# Reading a nanobody interface on an alpha amylase inhibitor, one replacement at a time

Target, an alpha amylase inhibitor from Actinokineospora globicatena: MMKTLRAVTATVVVAGGLIAGAAPAQALQNCFAWINGTKNAHATCNSGGGALHELEALAYCRNTNGSTFTVTGNTVTGVSSVSTASCPGSSVVYDKSYLLG

Starting binder, a nanobody: QVQLVESGGGLVQAGGSLRLSCAASGLTLSNAENGWFRQAPGKEREFVAAILGDGSINYADSVKGRFTISRDNSKNTQYLQMNSLKPEDTAVYYCAAIEFYDSSLKTGRVYWGQGTQVTVSS

Structure prediction before any mutation:
């Protein structure tokens, strides 16, 4: 399955994109992420897909020196399952997203 | 069977206040992370407020200083006090309880209420 990055800020419009056709009925839908404390990003989906559709949270992490990196959370399937990505060591979460498979 | 039931939504003028309640059964709220999310038509469901497992409280930036989340363990009920309401707060508000299967907070399950409509008119 192909995984799709969902941007934290959705203000950028993809130029020239023309989307035609129906999404598969099995795709996970109504997905979102949130930050929990200083270390975790969580993600879940409310509808769509069966057990074969995958979701992973993304955490955007910042080191004490200001450099940044991302952490991909555990793979989950199914509606209402929660995936978690955790910033390691002394790094802290400053943003969130998710990947769909 | 876990059930979350929201109440307290309605129509209110800008600048007004509402208090949302979420009564839980089949799950003890103090053993879970508690939260509120909202969804306006055509938008993704977005985080509003949460009480974390360690008791700390997080708010979305758009509601800080105006909304207060709390929990009454004796009634197994969480609340969202919403003050200084703005038209952009109009949405269906959902309470959530999030159980994690292990202490590492990796994998969990979210339980949702059915939602309560909040409409803020100018």
């Amino acid at each position: 399955m192909m995984k799709t990055l969902r941007a934290v800020t959705a203000t950028v419009v993809v130029a020239g994109g023309l989307i035609a056709g129906a999404a598969p009925a099995q795709a996970l839908q109504n997905c979102f992420a949130w930050i929990n404390g200083t270390k975790n990003a969580h993600a879940t989906c409310n509808s769509g897909g069966g057990a074969l559709h995958e979701l992973e949270a993304l955490a955007y992490c910042r080191n004490t020196n200001g450099s940044t990196f991302t952490v991909t959370g555990n793979t989950v399937t199914g509606v209402s399952s929660v995936s978690t990505a955790s910033c390691p060591g002394s790094s802290v979460v400053y943003d969130k997203s998710y990947l769909l498979g | 069977q876990v059930q979350l039931v929201e109440s307290g939504g309605g129509l209110v003028q800008a600048g007004g206040s509402l208090r949302l309640s979420c009564a839980a059964s089949g799950l003890t709220l103090s053993n879970a992370e508690n939260g509120w999310f909202r969804q306006a038509p055509g938008k993704e469901r977005e985080f509003v407020a949460a009480i974390l497992g360690d008791g700390s409280i997080n708010y979305a930036d758009s509601v800080k200083g105006r909304f207060t989340i709390s929990r009454d363990n004796s009634k197994n009920t969480q609340y969202l006090q919403m003050n200084s309401l703005k038209p952009e707060d109009t949405a269906v508000y959902y309470c959530a309880a999030i159980e994690f299967y292990d202490s590492s907070l990796k994998t969990g399950r979210v339980y949702w209420g059915q939602g309560t409509q909040v409409t803020v008119s100018s």

Every structure and every binding result below is computed; none has been measured. Residue numbers simply count along each chain as shown, so they don't follow an antibody numbering scheme.

The site on the target is mostly strand. F32 and W34 form an aromatic patch, with N36, H42, T44, N46, V82 and T84 around it, and loop residues N74 and S80 lie at the edges. In the starting model, three binder residues pack against W34: framework F37 and F47, and I98 from CDR3. F37 also reaches F32, as do framework R45 and W112, and W112 hydrogen-bonds to N46. E33 in CDR1 hydrogen-bonds to N36, and L52 in CDR2 packs against the same residue. The rest of CDR3 runs along the target: F100 on H42, L105 and K106 at T84, T107 at N74, G108 at V82, and V110 over T44, S80 and V82.

Each round makes one or two replacements in the parent, the best design so far. A variant that is predicted to bind better becomes the next parent.

## Round 1: F100Y

Position 100 is in the binder's CDR3. Tyrosine keeps the aromatic ring of phenylalanine and adds a hydroxyl. What does that small polar addition do in the starting design?

Prediction: F100Y underperforms the parent in silico, so the starting design stays. In the parent, F100 packs against the target's H42. The model finds no pose for Y100 that can be trusted, so its new contacts are unknown. The added hydroxyl may be hard to accommodate here, but the contacts cannot confirm it.

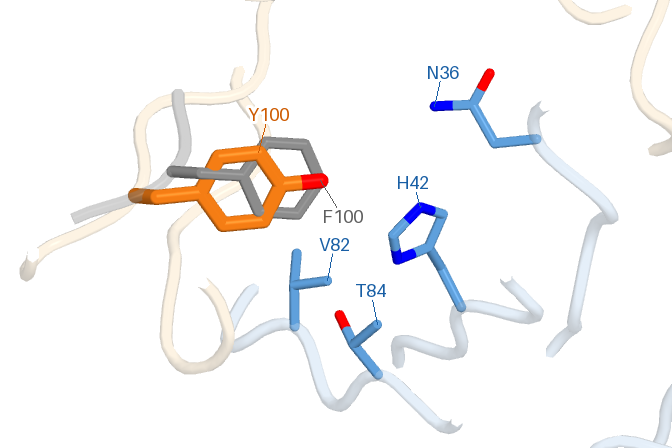
F100Y in close-up, with the old side chain in gray, the new one in orange and target residues N36, H42, V82 and T84 in blue. The close-ups each come from a single predicted structure, whose polar contacts are dashed; some don't hold up in repeat predictions, and the text doesn't count them.

## Round 2: L52E and F100E

Two replacements arrive together, one in CDR2 and one in CDR3. Each swaps a greasy side chain for a negatively charged one. How does the parent take two new charges?

Prediction: computed binding goes down sharply, and the parent is unchanged. L52 had been packing on the target's N36 and F100 on its H42. Neither glutamate is placed reliably. A likely reason is that charged side chains replace nonpolar ones at a packed surface, though the pair cannot show which replacement does more harm.

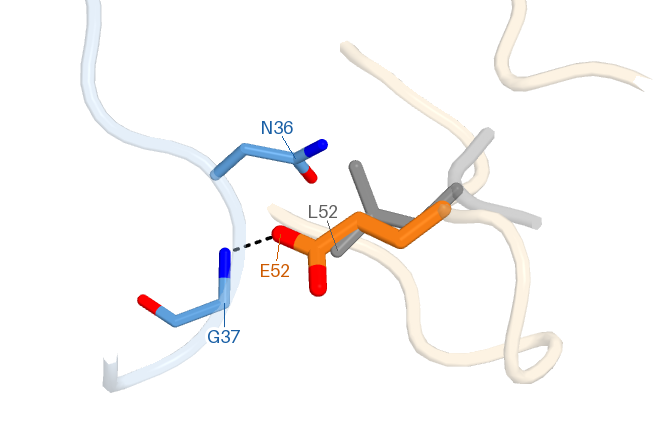
L52E in close-up, with target residues N36 and G37.

## Round 3: E99K

E99 sits in CDR3, right beside F100. Lysine reverses its charge from negative to positive. Does the sign of the charge matter at this position?

Prediction: hardly at all. E99K and the parent come out level in silico, and the parent is kept. Neither E99 nor K99 holds a steady contact with the target, which probably explains why even a full charge reversal goes almost unnoticed.

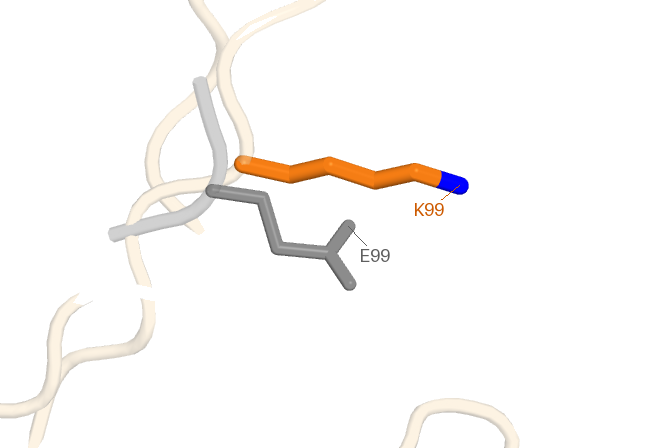
E99K in close-up, where no target residue is close enough to be drawn.

## Round 4: T107E

T107 is in the later part of CDR3. Glutamate is longer than threonine and brings a negative charge, but it is still polar. Is the extra length and charge tolerated?

Prediction: yes, with computed binding about equal to the parent's, which stays in place. T107 hydrogen-bonds to the target's N74, whereas E107 packs against V76. One contact is exchanged for another, and that may be why the two designs come out even.

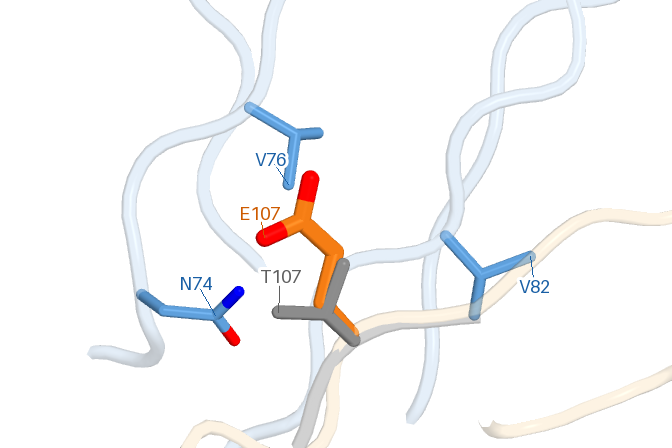
T107E in close-up, with target residues N74, V76 and V82.

## Round 5: L105Q and R109S

Both replacements fall in CDR3. At 105, a greasy side chain becomes a polar one of similar size; at 109, a long positive one becomes small and neutral. What is the combined effect?

Prediction: the variant neither outperforms nor underperforms in silico by any clear margin, so the parent remains. L105 gives a backbone hydrogen bond to the target's T84, while Q105 only grazes that residue. Position 109 has just a light touch on S80 and V82 before and after. Little of the interface depends on either side chain, which fits the flat result.

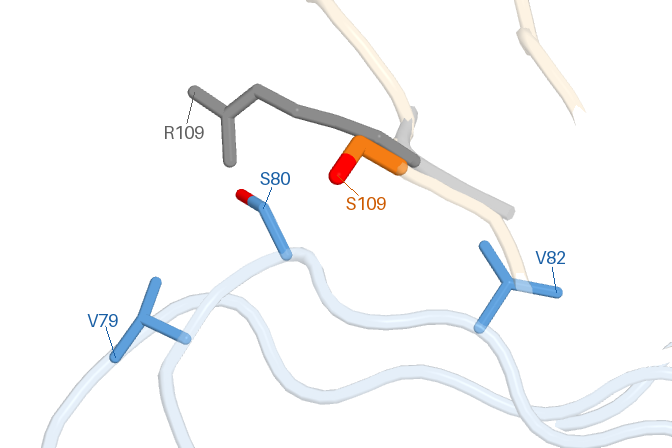
R109S in close-up, with target residues V79, S80 and V82.

## Round 6: L105S

Position 105 comes up again, this time alone. Serine is polar and much smaller than leucine. Does a small side chain suit this part of CDR3?

Prediction: L105S outperforms the parent in silico and becomes the new parent. The contacts alone would not suggest it, since the backbone hydrogen bond from L105 to the target's T84 gives way to faint contact with N74 and T84. Leucine's side chain had no listed packing of its own, so perhaps little is lost by trimming a bulky, greasy group.

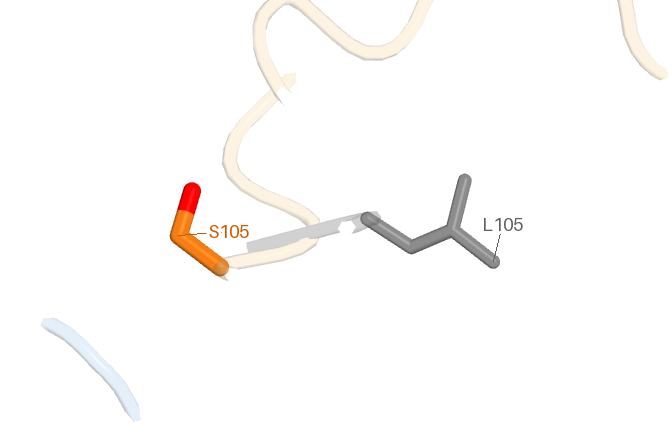
L105S in close-up, with the old binder laid onto the new pose and no target residue close enough to be drawn.

## Round 7: L52D and F100Y

The parent now carries S105. Tyrosine returns at position 100, joined by aspartate at 52 in CDR2, a shorter acid than the glutamate of round 2. How does this pair fare?

Prediction: computed binding goes down, and the S105 parent stays. L52 packs on the target's N36, but D52 makes no steady contact. F100 packs on H42, while Y100 makes only glancing contact with H42, V82 and T84. Weaker contact at both positions fits the drop, but the blame cannot be divided between them.

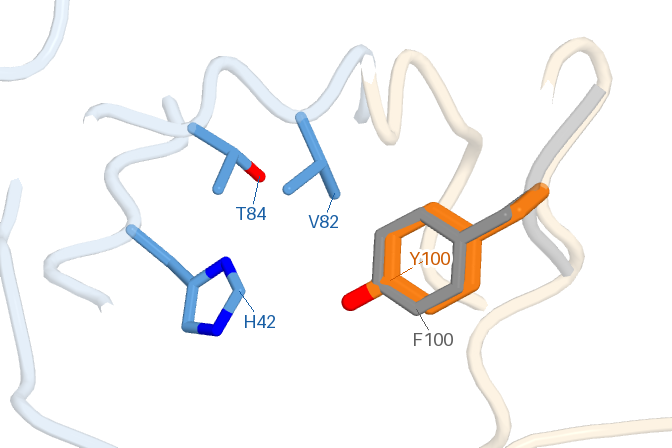
F100Y in close-up, with target residues H42, V82 and T84.

## Round 8: L52D and R109H

Aspartate appears again at position 52, now with histidine replacing arginine at 109 in CDR3. Histidine is shorter than arginine and has an aromatic ring. Does aspartate do better in this company?

Prediction: this pair outperforms the parent in silico and is carried forward. Where L52 packed on the target's N36, D52 now hydrogen-bonds to it, a natural match between two polar side chains. Position 109 packs on S80 both before and after. The gain belongs to the pair, because neither replacement is tried alone.

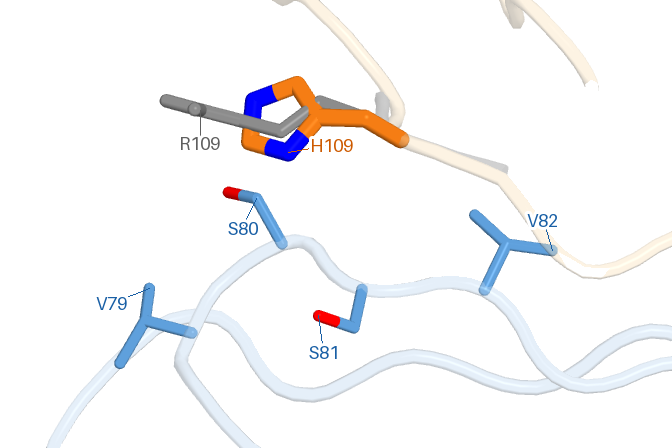
R109H in close-up, with target residues V79, S80, S81 and V82.

## Round 9: I98R

The parent now has D52, S105 and H109. I98 lies early in CDR3, and arginine replaces its compact greasy side chain with a long, positively charged one. Can the interface absorb that?

Prediction: no. Computed binding goes down by a wide margin, and the parent holds. I98 packs against the target's W34, part of the aromatic patch. R98 has no dependable placement in the model. A charged group is probably a poor substitute for a nonpolar one against that greasy surface.

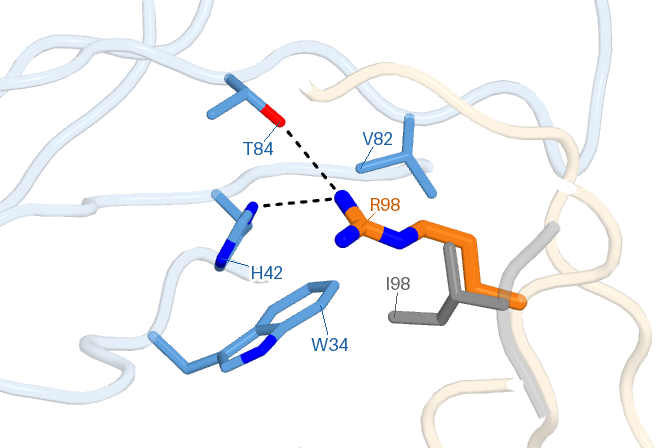
I98R in close-up, with target residues W34, H42, V82 and T84.

## Round 10: T107P and G108Y

Two neighbors in CDR3 change at once. Proline stiffens the chain at 107, and tyrosine puts a large ring where glycine had no side chain. What happens to this stretch of the loop?

Prediction: the variant underperforms the parent by a large margin in silico, and the parent is retained. Beforehand, T107 packs on the target's V76 and G108 forms a backbone-to-backbone hydrogen bond with V82. Afterwards, neither residue has a pose worth trusting. Stiffness at 107, bulk at 108 or both could be responsible.

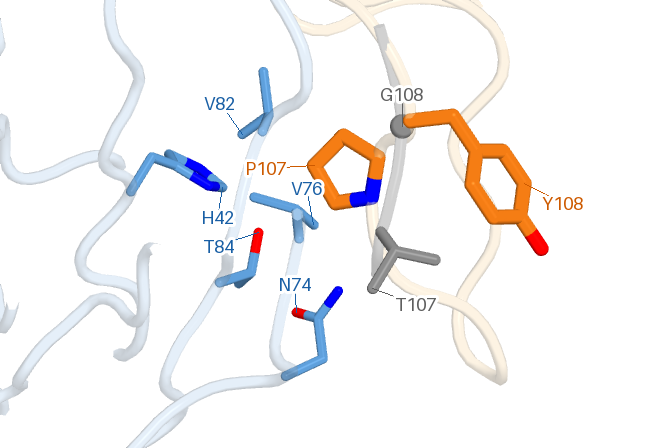
T107P and G108Y in close-up, with target residues H42, N74, V76, V82 and T84.

## Round 11: F100Y and S105G

Tyrosine is back at position 100. This time S105 also changes, to glycine, which removes its side chain altogether. Does tyrosine behave differently beside this neighbor?

Prediction: the pair outperforms the parent in silico and becomes the new parent. F100 packed on the target's H42; Y100 keeps that packing and adds a hydrogen bond to H42. S105 packed on N74, while G105 makes a backbone hydrogen bond to T84. Nearby, K106 now pairs backbone to backbone with T84, and both K106 and T107 pack on N74. Tyrosine's hydroxyl probably helps once it has a polar partner, but the credit is shared with glycine.

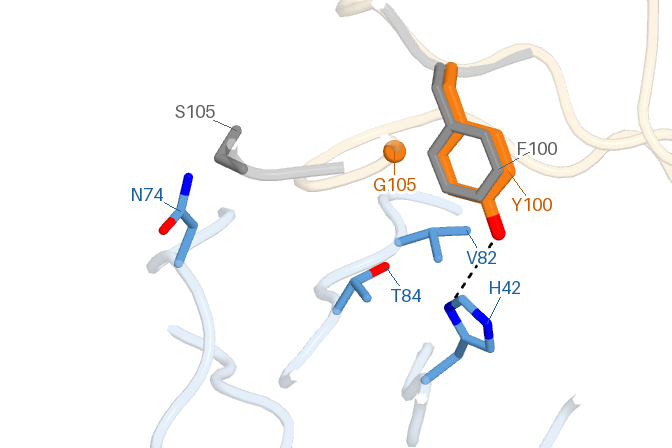
F100Y and S105G in close-up, with target residues H42, N74, V82 and T84.

## Round 12: G53P

The parent now carries D52, Y100, G105 and H109. G53 is in CDR2, next to D52. Proline exchanges the most flexible residue for the most rigid. Does the binder notice?

Prediction: barely. Computed binding stays about where it was, and so does the parent. Neither G53 nor P53 has a steady contact with the target, so the replacement probably has little at the interface to disturb.

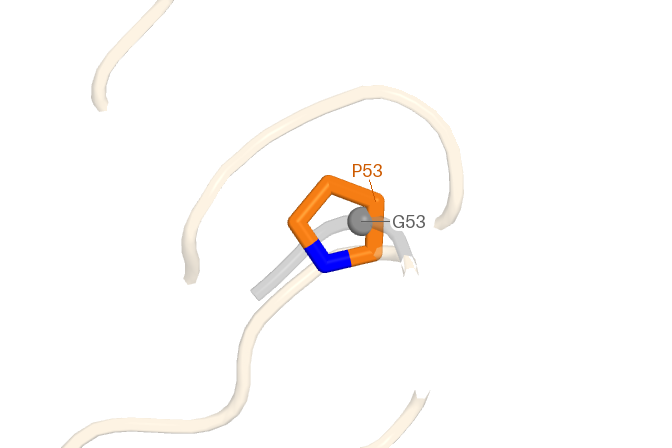
G53P in close-up, where no target residue is close enough to be drawn.

## Round 13: G108V

G108 changes alone here. Valine is modest in size, but it is branched and greasy where glycine has no side chain. Is there room for it?

Prediction: apparently not, as computed binding goes down steeply and the parent stays. G108 forms a backbone-to-backbone hydrogen bond with the target's V82. V108 gets no reliable pose, so the fate of that bond is unknown. The likeliest problem is the bulk of any side chain at this close-fitting point.

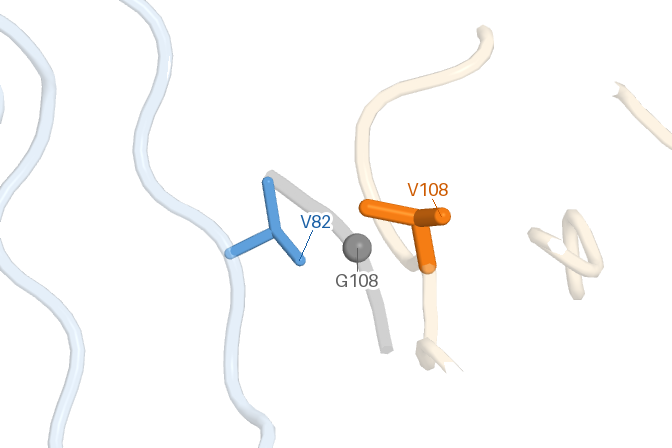
G108V in close-up, with the variant laid onto the earlier design's pose and target residue V82.

## Round 14: T107V

Valine and threonine have nearly the same size and shape, but valine lacks the hydroxyl. What is that one polar group worth at position 107 in CDR3?

Prediction: a great deal. T107V falls far behind the parent in silico and is set aside. T107 packs on the target's N74 and V76, whereas V107 only brushes N74, V76 and V82, and K106 loses its packing on N74. Since size hardly changes, the missing polarity is the likely cause.

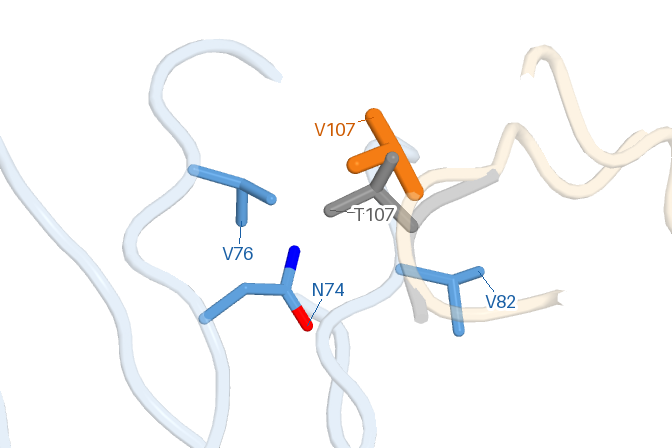
T107V in close-up, with target residues N74, V76 and V82.

## Round 15: A50T and G108T

A50 is in CDR2 and G108 in CDR3. Threonine adds size and a hydroxyl at both. Does a small polar side chain fare any better at 108?

Prediction: computed binding goes down heavily, leaving the parent as it was. A50 had only a slight contact with the target's N36, while G108 had its backbone pairing with V82. Neither threonine is confidently placed. Added bulk at 108 is the likelier culprit, given round 13, but A50T is never tried alone.

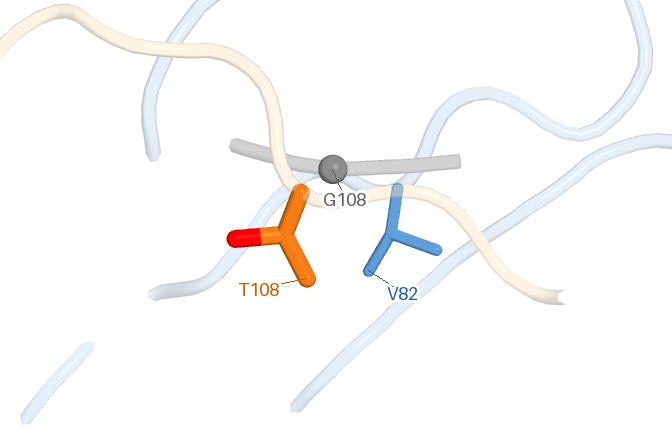
G108T in close-up, with target residue V82.

## Round 16: Y100I and V110D

Both replacements are in CDR3. Y100 loses its ring and hydroxyl to a greasy isoleucine, and V110 gives up a greasy side chain for a negative charge. How much does the parent rely on these two?

Prediction: heavily, it seems, since the double variant underperforms by a large margin in silico. The parent is kept. Y100 packs on and hydrogen-bonds to the target's H42. V110 packs on T44, S80 and V82, and pairs with S80 through the backbone. The model settles on no clear pose for I100 or D110. A charge replacing V110's nonpolar side chain is a plausible cause, but the two effects cannot be separated.

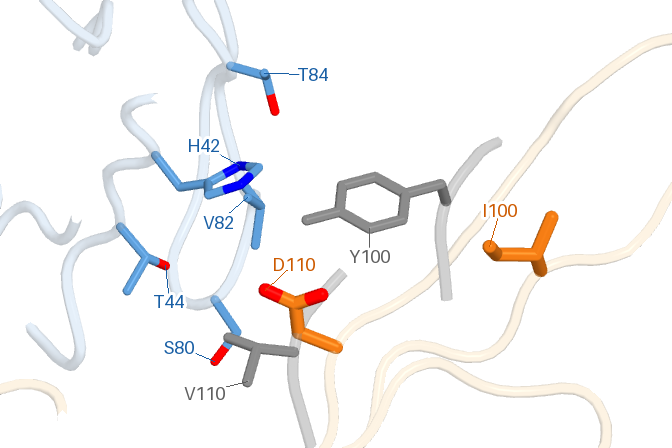
Y100I and V110D in close-up, with the variant laid onto the earlier design's pose and target residues H42, T44, S80, V82 and T84.

## Round 17: I98M and G108H

Methionine keeps position 98 greasy but makes it longer and more flexible. Histidine gives position 108 a ring. Is staying greasy at 98 enough?

Prediction: not in this pairing. Computed binding goes down by a large amount, and the parent stays. I98 packs on the target's W34, but M98 packs on V82 instead. H108 keeps the backbone pairing with V82 and packs on it too. Elsewhere, Y100 loses its hydrogen bond to H42, and G105 and K106 lose theirs to T84. Bulk at 108 may be pushing the loop out of place, though I98M could contribute.

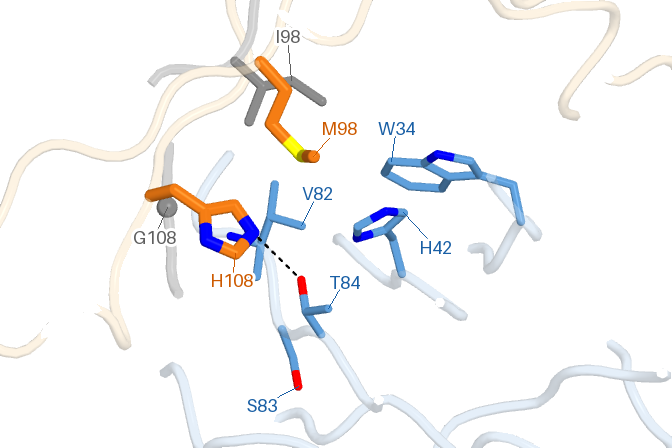
I98M and G108H in close-up, with target residues W34, H42, V82, S83 and T84.

## Round 18: N58S and G105V

N58 is in CDR2, and serine is a smaller polar stand-in. At 105 in CDR3, valine puts a branched, greasy side chain where glycine has none. What does this pair do?

Prediction: it underperforms the parent by a wide margin in silico, and the parent remains. The contacts at 58 give no reason: N58 hydrogen-bonds to the target's N36, and S58 does the same, packs on N36 and also hydrogen-bonds to the backbone of G37. At 105, the backbone hydrogen bond to T84 is replaced by packing on N74, and K106 no longer pairs backbone to backbone with T84. Valine's bulk is the more likely problem, but the pair leaves that open.

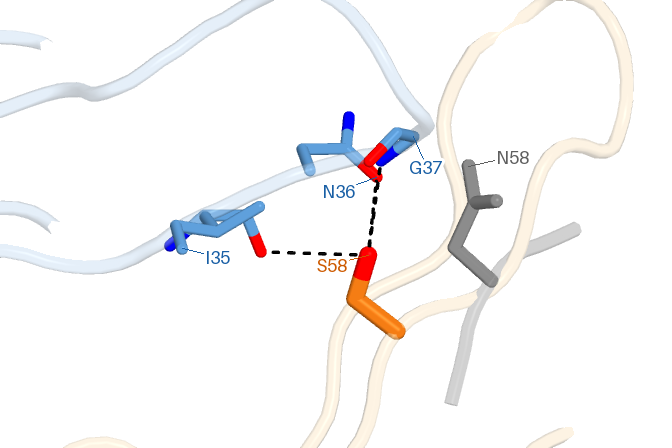
N58S in close-up, with target residues I35, N36 and G37.

## Round 19: T107V and G108Q

Valine returns at 107, now beside glutamine at 108, a long, polar, uncharged side chain. Does polarity at 108 make up for anything?

Prediction: no. Computed binding drops far below the parent's, and the parent stands. T107 packs on the target's N74 and V76, and G108 pairs with V82 through the backbone; neither new residue has a pose to rely on. Lost polarity at 107 and added bulk at 108 would both fit, as each position also fares badly when valine is placed there alone.

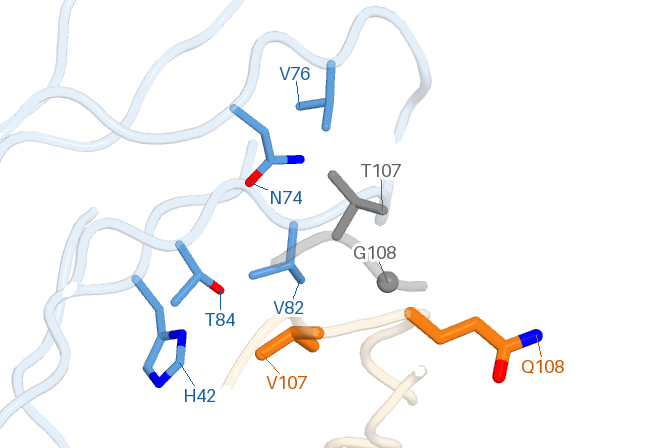
T107V and G108Q in close-up, with target residues H42, N74, V76, V82 and T84.

## The best design

The overall best is the parent that emerged from round 11. It differs from the start by L52D, F100Y, L105G and R109H, and its computed binding is far better.

Final binder: QVQLVESGGGLVQAGGSLRLSCAASGLTLSNAENGWFRQAPGKEREFVAAIDGDGSINYADSVKGRFTISRDNSKNTQYLQMNSLKPEDTAVYYCAAIEYYDSSGKTGHVYWGQGTQVTVSS

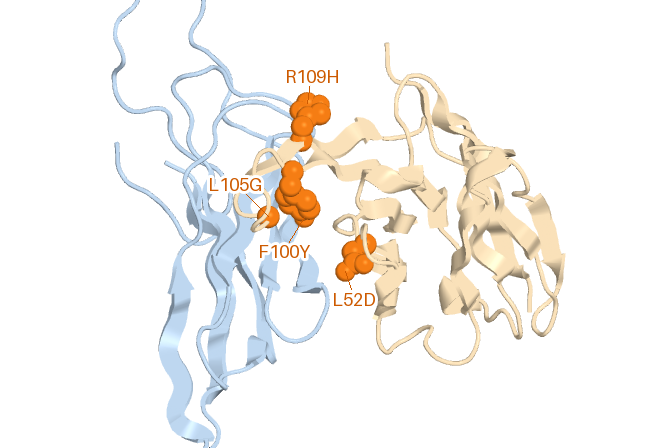
The whole final complex, with the target in pale blue, the binder in pale orange and the side chains that differ from the start as orange spheres.

## What this target wants from a binder

The predictions favor a greasy and aromatic core over the target's F32 and W34. Binder residues F37, F47 and I98 cover W34, while F37, R45 and W112 cover F32. The framework residues are never replaced, so their importance rests on modelled contacts alone. At 98, the predictions speak clearly against a positive charge; methionine fails only in company with a change at 108.

Position 108 gives the firmest lesson: keep glycine. Valine alone is predicted to be far worse, and tyrosine, threonine, histidine and glutamine all appear in variants that do badly. Next door, 107 favors a polar side chain. Threonine and glutamate come out even, but valine falls far behind.

At 105, small is favored. Serine beats leucine on its own, and glycine is part of a further gain, while valine appears in a pair that does badly. At 100, an aromatic ring facing the target's H42 looks best, but tyrosine depends on its surroundings: it falls short in two rounds and succeeds only alongside G105. V110 is best left greasy, although its one replacement, by aspartate, is tested only with Y100I.

Around the target's N36, polar partners such as E33 and N58 suit the site. D52 is part of a winning pair, but its hydrogen bond is absent from the final model, so its own value is uncertain. H109 shares that doubt. Positions 53 and 99 make no steady contact and tolerate the changes tried, so they offer freedom more than affinity, as far as the predictions can tell.